Interviewer: The target is a polymerase nucleotidyl transferase domain-containing protein from the Patescibacteria group.

Target sequence: MELEGLLNQLDELGLPKDQYAITSSGPLAVRGIRPAKDLDLVVSDNLWQELIGRYPVKDLGLCQSIQIGEIEILGNFKDGQLISSEQQITEADIINSHRYVNLDTIIKFKKLLSRDKDLADIKLIEEYLAKQ

Starting binder: SSERMRRLEPELERLIEAAVNQAGLSESLERQAAELAEQIFGDDEEQRKNFEKLHRNLLEGAKDGDPEAAAFAVLQLRFVFQFDGRRNQ

Designer: Every structure and binding effect here is computed, not measured.

Interviewer: Binder L54 grazes target S114. How would you characterise L to K at position 54?

Designer: Very unfavourable: predicted binding suffers greatly. No reliable binding pose emerges, which that faint contact doesn't explain.

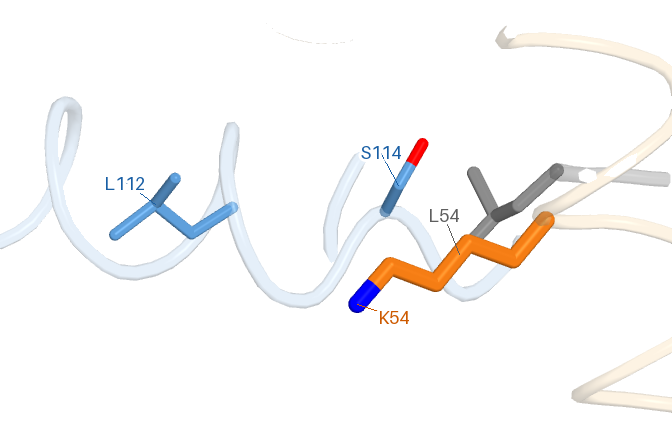
L to K at position 54 is overlaid near target L112 and S114, with the old side chain gray, the new orange and target residues blue. In every panel, a dashed line is a polar contact in that particular model; only those that persist from model to model count as bonds in the text.

Interviewer: Binder F72 rests against target K111 and L112. Is F to Y at position 72 likely to harm binding?

Designer: Yes, severely, with no dependable complex predicted. The added hydroxyl may be hard to accommodate there.

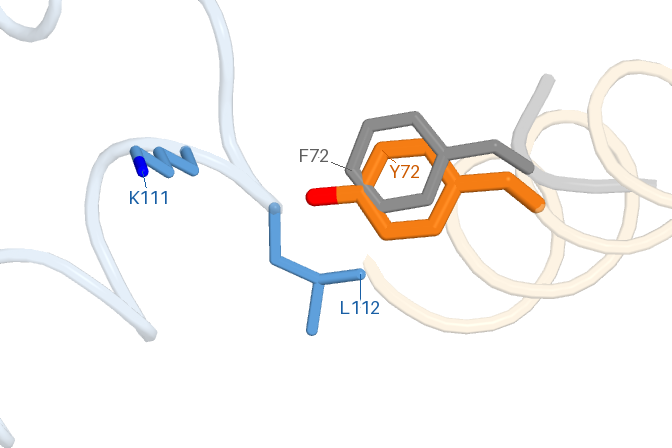
F to Y at position 72 appears beside target K111 and L112.

Interviewer: Binder Q76 hydrogen-bonds to target K111's backbone and touches L112. Binder R86 meets target L60 and L74 and salt-bridges E72. Where does Q to R at position 76, with R to V at position 86, stand?

Designer: Far behind the incumbent, our best design so far, in predicted binding. Its placement is uncertain, and either substitution could have removed useful contacts.

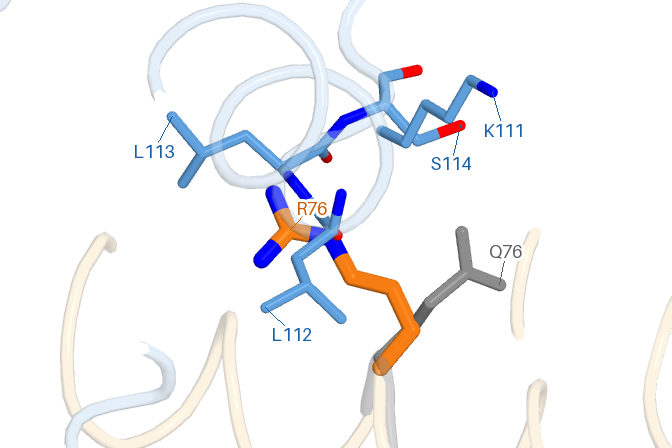
Q to R at position 76 is overlaid near target K111 through S114.

Interviewer: Binder S2 hydrogen-bonds to target D59, and binder F79 lies against target L112 and L113. Characterise S to L at position 2 with F to L at position 79.

Designer: Predicted binding suffers badly, leaving no convincing pose. Losing either the hydroxyl or the broad aromatic surface could be responsible.

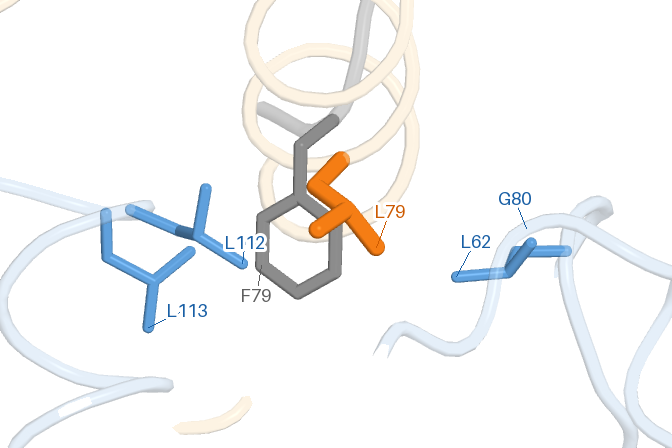
F to L at position 79 appears with target L62, G80, L112 and L113.

Interviewer: Binder Q47 and L54 brush target R115 and S114, respectively. Is Q to M at position 47, with L to K at position 54, harmful?

Designer: Yes, it is predicted to be very harmful, with no settled pose. The lysine did this alone, so methionine's effect is unclear.

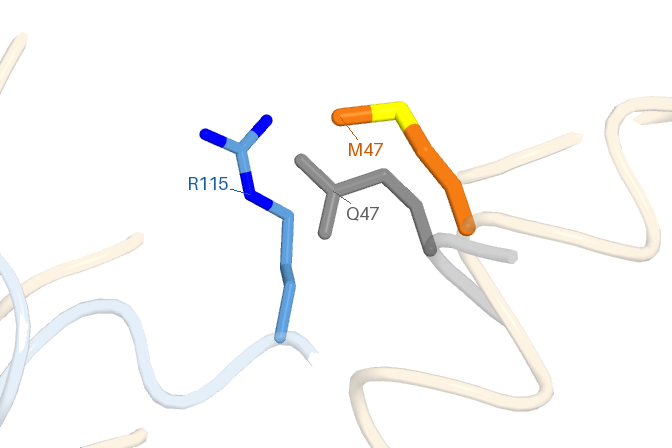
Q to M at position 47 is overlaid near target R115.

Interviewer: Binder R86 pairs with target E72, while the terminal Q89 skims target residues including D40 and R115. Where does R to E at position 86, with Q to F at position 89, stand?

Designer: About level in predicted binding, so the incumbent stays. E86 salt-bridges target K58, and F89 meets target L113 and makes a backbone hydrogen bond to R115. Binder R87 takes over target L60 and E72, perhaps offsetting the lost arginine.

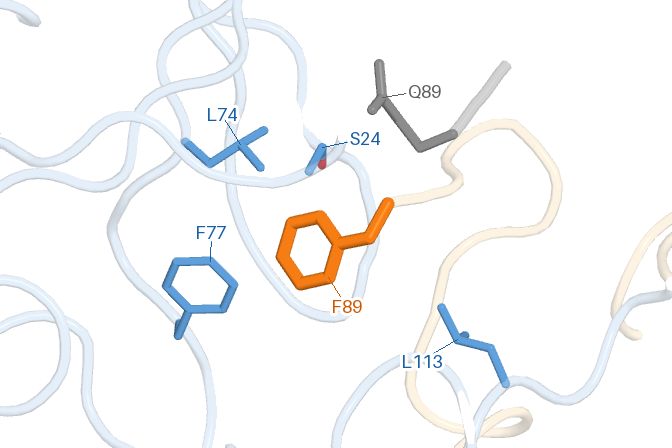
Q to F at position 89 is overlaid near target S24, L74, F77 and L113.

Interviewer: Binder E46 grazes target R115 through K117, while binder H55 has no lasting target contact. Characterise E to D at position 46 with H to S at position 55.

Designer: Neutral: predicted binding is essentially unaltered, and neither is kept. Neither new residue steadily engages the target. Binder R86 releases target L74 and E72, but binder R87 picks up the salt bridge, possibly compensating.

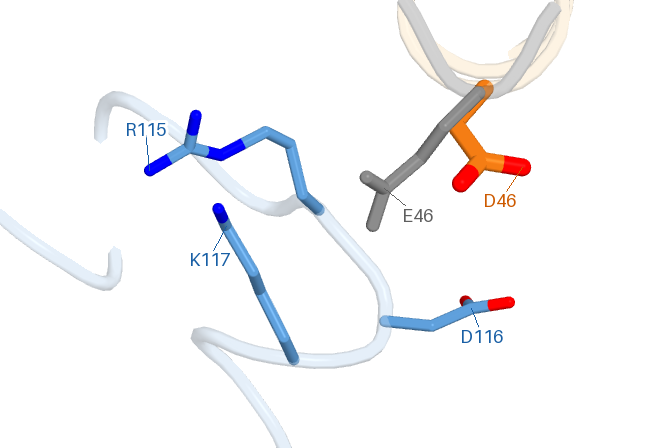
E to D at position 46 appears beside target R115, D116 and K117.

Interviewer: Binder N50 hydrogen-bonds to target L113's backbone and leans on R115, while binder D84 brushes target L60. Is N to D at position 50, with D to V at position 84, harmful?

Designer: Yes, a large loss is predicted, with no reliable pose. Aspartate lacks asparagine's hydrogen-bond donor, a plausible cause, though valine may contribute.

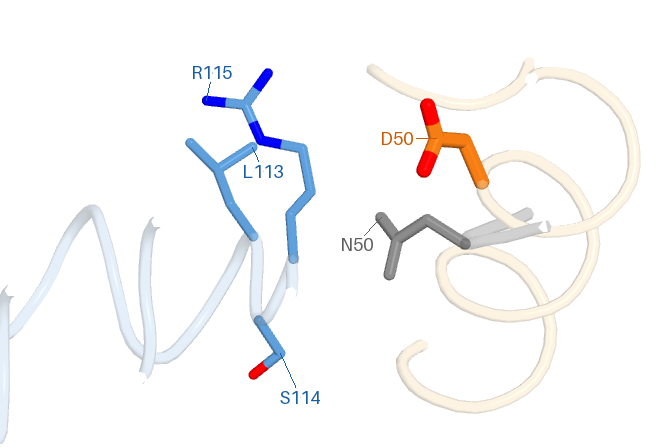
N to D at position 50 appears with target L113, S114 and R115.

Interviewer: Binder V80, on helix 4, sits against target L113. Where does V to N at position 80 stand?

Designer: Ahead in predicted binding, making it the incumbent. N80 hydrogen-bonds to the backbone of target L112 and L113. Its amide probably satisfies polar groups that valine could only cover.

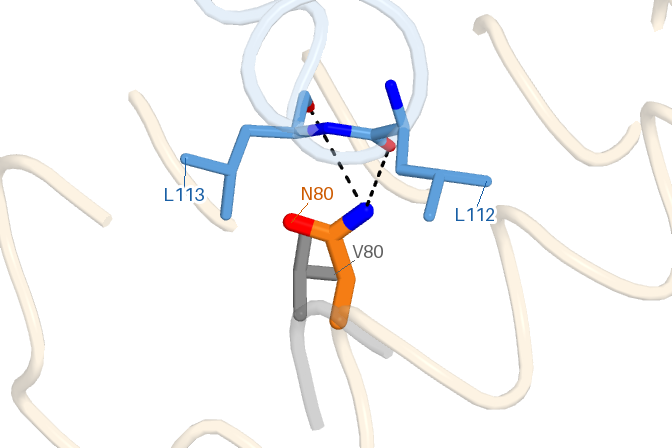
V to N at position 80 appears beside target L112 and L113.

Interviewer: Binder F83 also contacts target L113. Characterise F to V at position 83.

Designer: Strongly unfavourable for predicted binding. The complex becomes uncertain, perhaps because valine is too short to replace the ring and suits a helix less well.

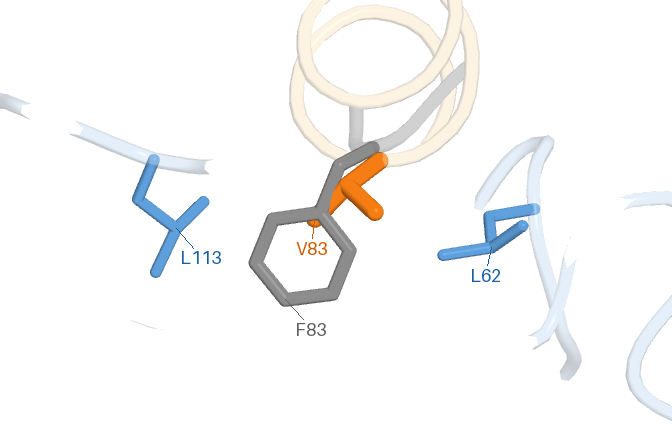
F to V at position 83 is overlaid near target L62 and L113.

Interviewer: Binder R6 has no persistent target contact, and E46 only skims target R115 through K117. Is R to E at position 6, with E to I at position 46, harmful?

Designer: Yes, predicted binding falls sharply. No trustworthy pose emerges, and these sparse contacts don't reveal why.

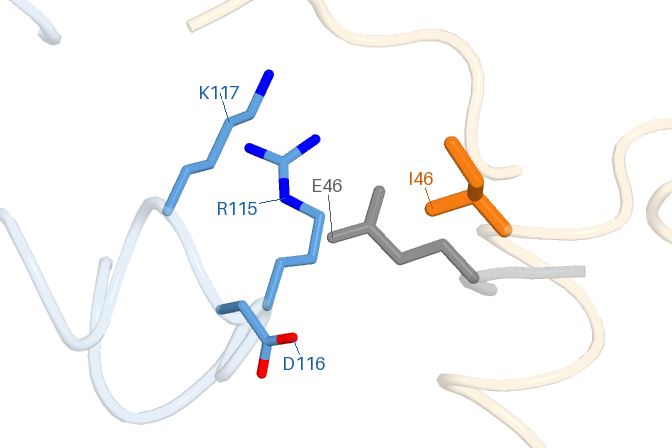
E to I at position 46 appears with target R115, D116 and K117.

Interviewer: Binder A19 doesn't steadily engage the target, and L75 just reaches target L112. Where does A to S at position 19, with L to E at position 75, stand?

Designer: Ahead in the predictions, so both join N80 in the incumbent. S19 still lacks a steady contact, while E75 settles against target L112. Glutamate's carbon stem may supply packing while its charge stays exposed, but neither substitution is isolated.

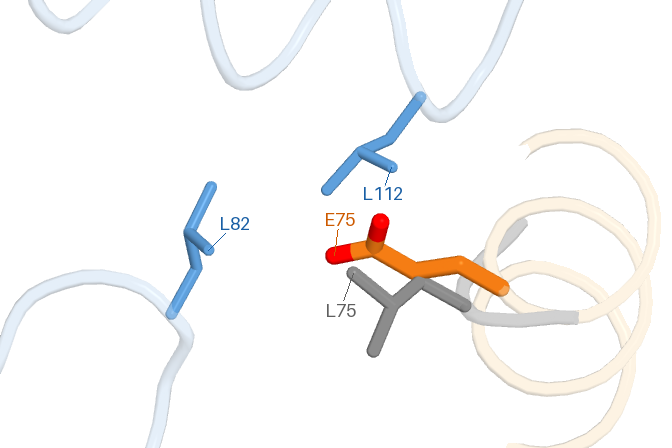
L to E at position 75 appears beside target L82 and L112.

Interviewer: Binder F72 covers target K111 and L112, while binder R86 pairs with target E72 near the similarly positive K58. Characterise F to R at position 72 with R to E at position 86.

Designer: Unfavourable: modelled binding suffers. Neither new residue holds a target contact. Binder S1 gains a hydrogen bond to target D59's backbone, and binder N80 packs against target L113, apparently too little compensation.

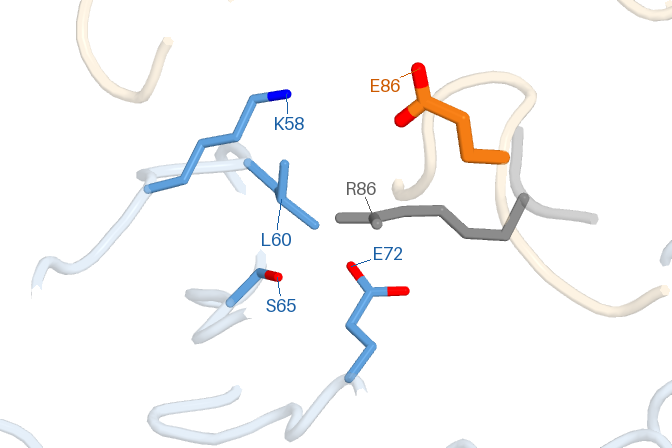
R to E at position 86 appears with target K58, L60, S65 and E72.

Interviewer: Is R to E at position 86 harmful alone, replacing that partner of target E72?

Designer: Yes, the predicted loss is large, with no dependable pose. Glutamate may repel target E72, a cost possibly offset in the earlier F89 candidate. The contacts don't explain why adding R72 softens the loss.

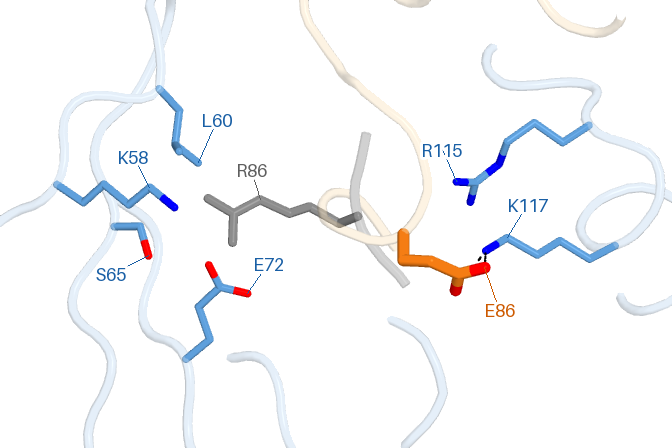
R to E at position 86 appears amid target K58, L60, E72, R115 and K117.

Interviewer: Binder Q76 bonds to target K111's backbone, and binder Q89 now makes a backbone hydrogen bond to target R115. Where does Q to M at position 76, with Q to E at position 89, stand?

Designer: Far behind in predicted binding, with its placement unresolved. Methionine cannot reproduce the amide's hydrogen bond, although the added charge could also matter.

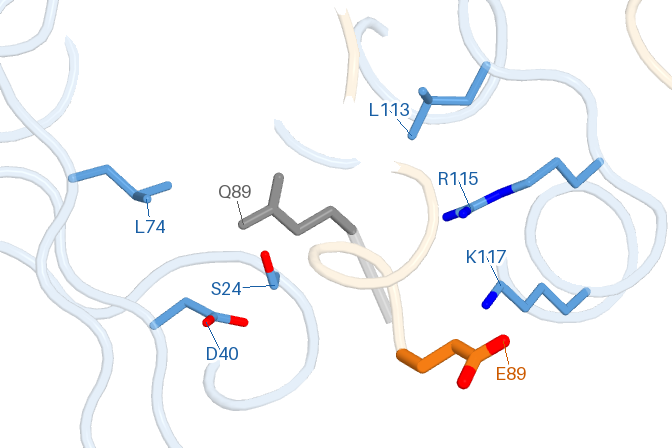
Q to E at position 89 is overlaid near target D40, L113, R115 and K117.

Interviewer: Binder F79 rests on target L112 and L113. Characterise F to W at position 79.

Designer: Unfavourable: computed binding declines. W79 keeps both leucines and adds target L62, Q81 and F109. Despite touching more, the larger ring may fit less comfortably.

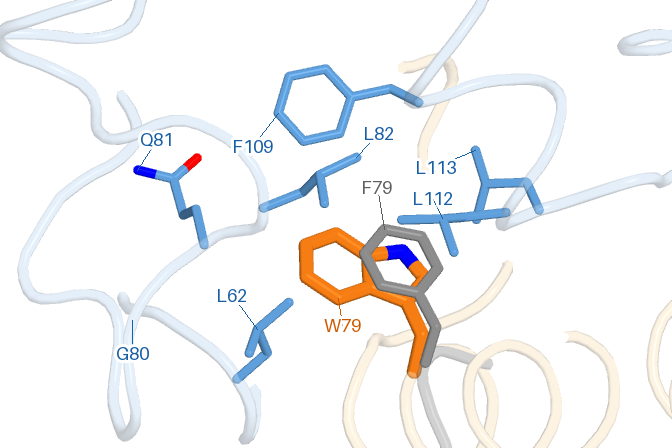
F to W at position 79 appears among target L62, Q81, F109, L112 and L113.

Interviewer: Binder D84 now lies against target L60, and binder R86 still bridges to target E72 near K58. Is D to L at position 84, with R to G at position 86, harmful?

Designer: No, it is predicted to be beneficial, and becomes the incumbent. The binder shifts, with L84 against target L113 and R115, and G86 grazing target L60. New hydrophobic packing and less repulsion from target K58 may both help, but their effects cannot be separated.

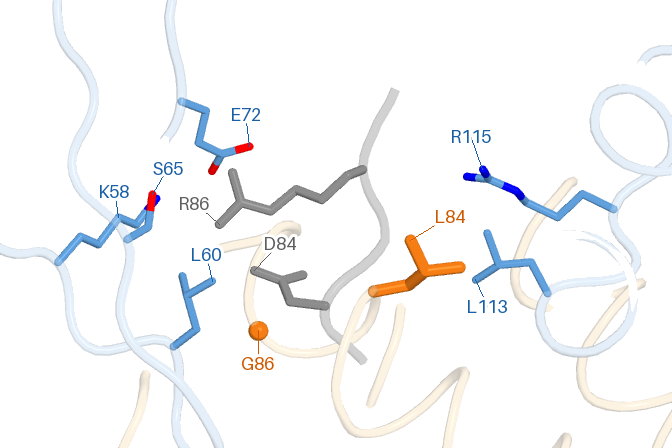
D to L at position 84 and R to G at position 86 appear with target K58, L60, E72, L113 and R115.

Interviewer: Which candidate is best overall?

Designer: That one, predicted to bind far better than the start, with a confidently modelled interface. It carries S19, E75, N80, L84 and G86.

Final binder: SSERMRRLEPELERLIEASVNQAGLSESLERQAAELAEQIFGDDEEQRKNFEKLHRNLLEGAKDGDPEAAAFAVEQLRFNFQFLGGRNQ

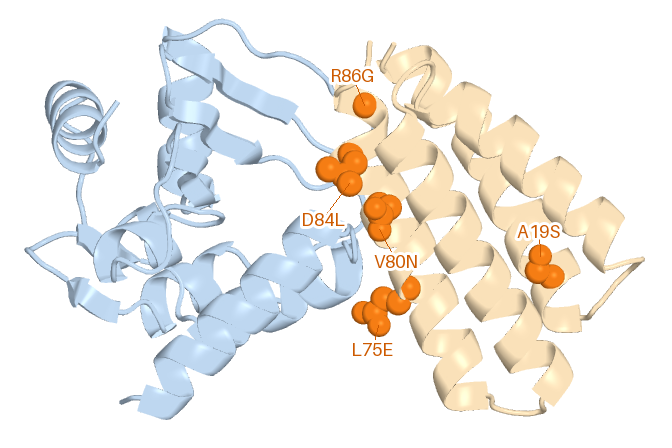
The final complex shows the target in pale blue, the binder in pale orange and substituted side chains as orange spheres.

Interviewer: What does this target want from a binder?

Designer: The predictions favour hydrophobic packing combined with hydrogen bonds to the target backbone from K111 to S114. Binder N50 and K53 on helix 3, and Q76 and N80 on helix 4, supply those bonds. The case for an amide is clearest at position 80.

Helix 4 also carries most of the packing. Phenylalanine is favoured at 72, against target K111 and L112; at 79, against target F109, L112 and L113; and at 83, now against target F77. Binder E75 meets target L112, binder F81 and Q82 meet target L62, and binder R87 provides a positive partner for target E72. Leucine at 84 and glycine at 86 are favoured as a pair.

The predictions discourage lysine at binder position 54, tyrosine at 72, tryptophan at 79, valine at 83 and uncompensated glutamate at 86. They also favour keeping the amides at 50 and 76, though that evidence comes only from paired substitutions.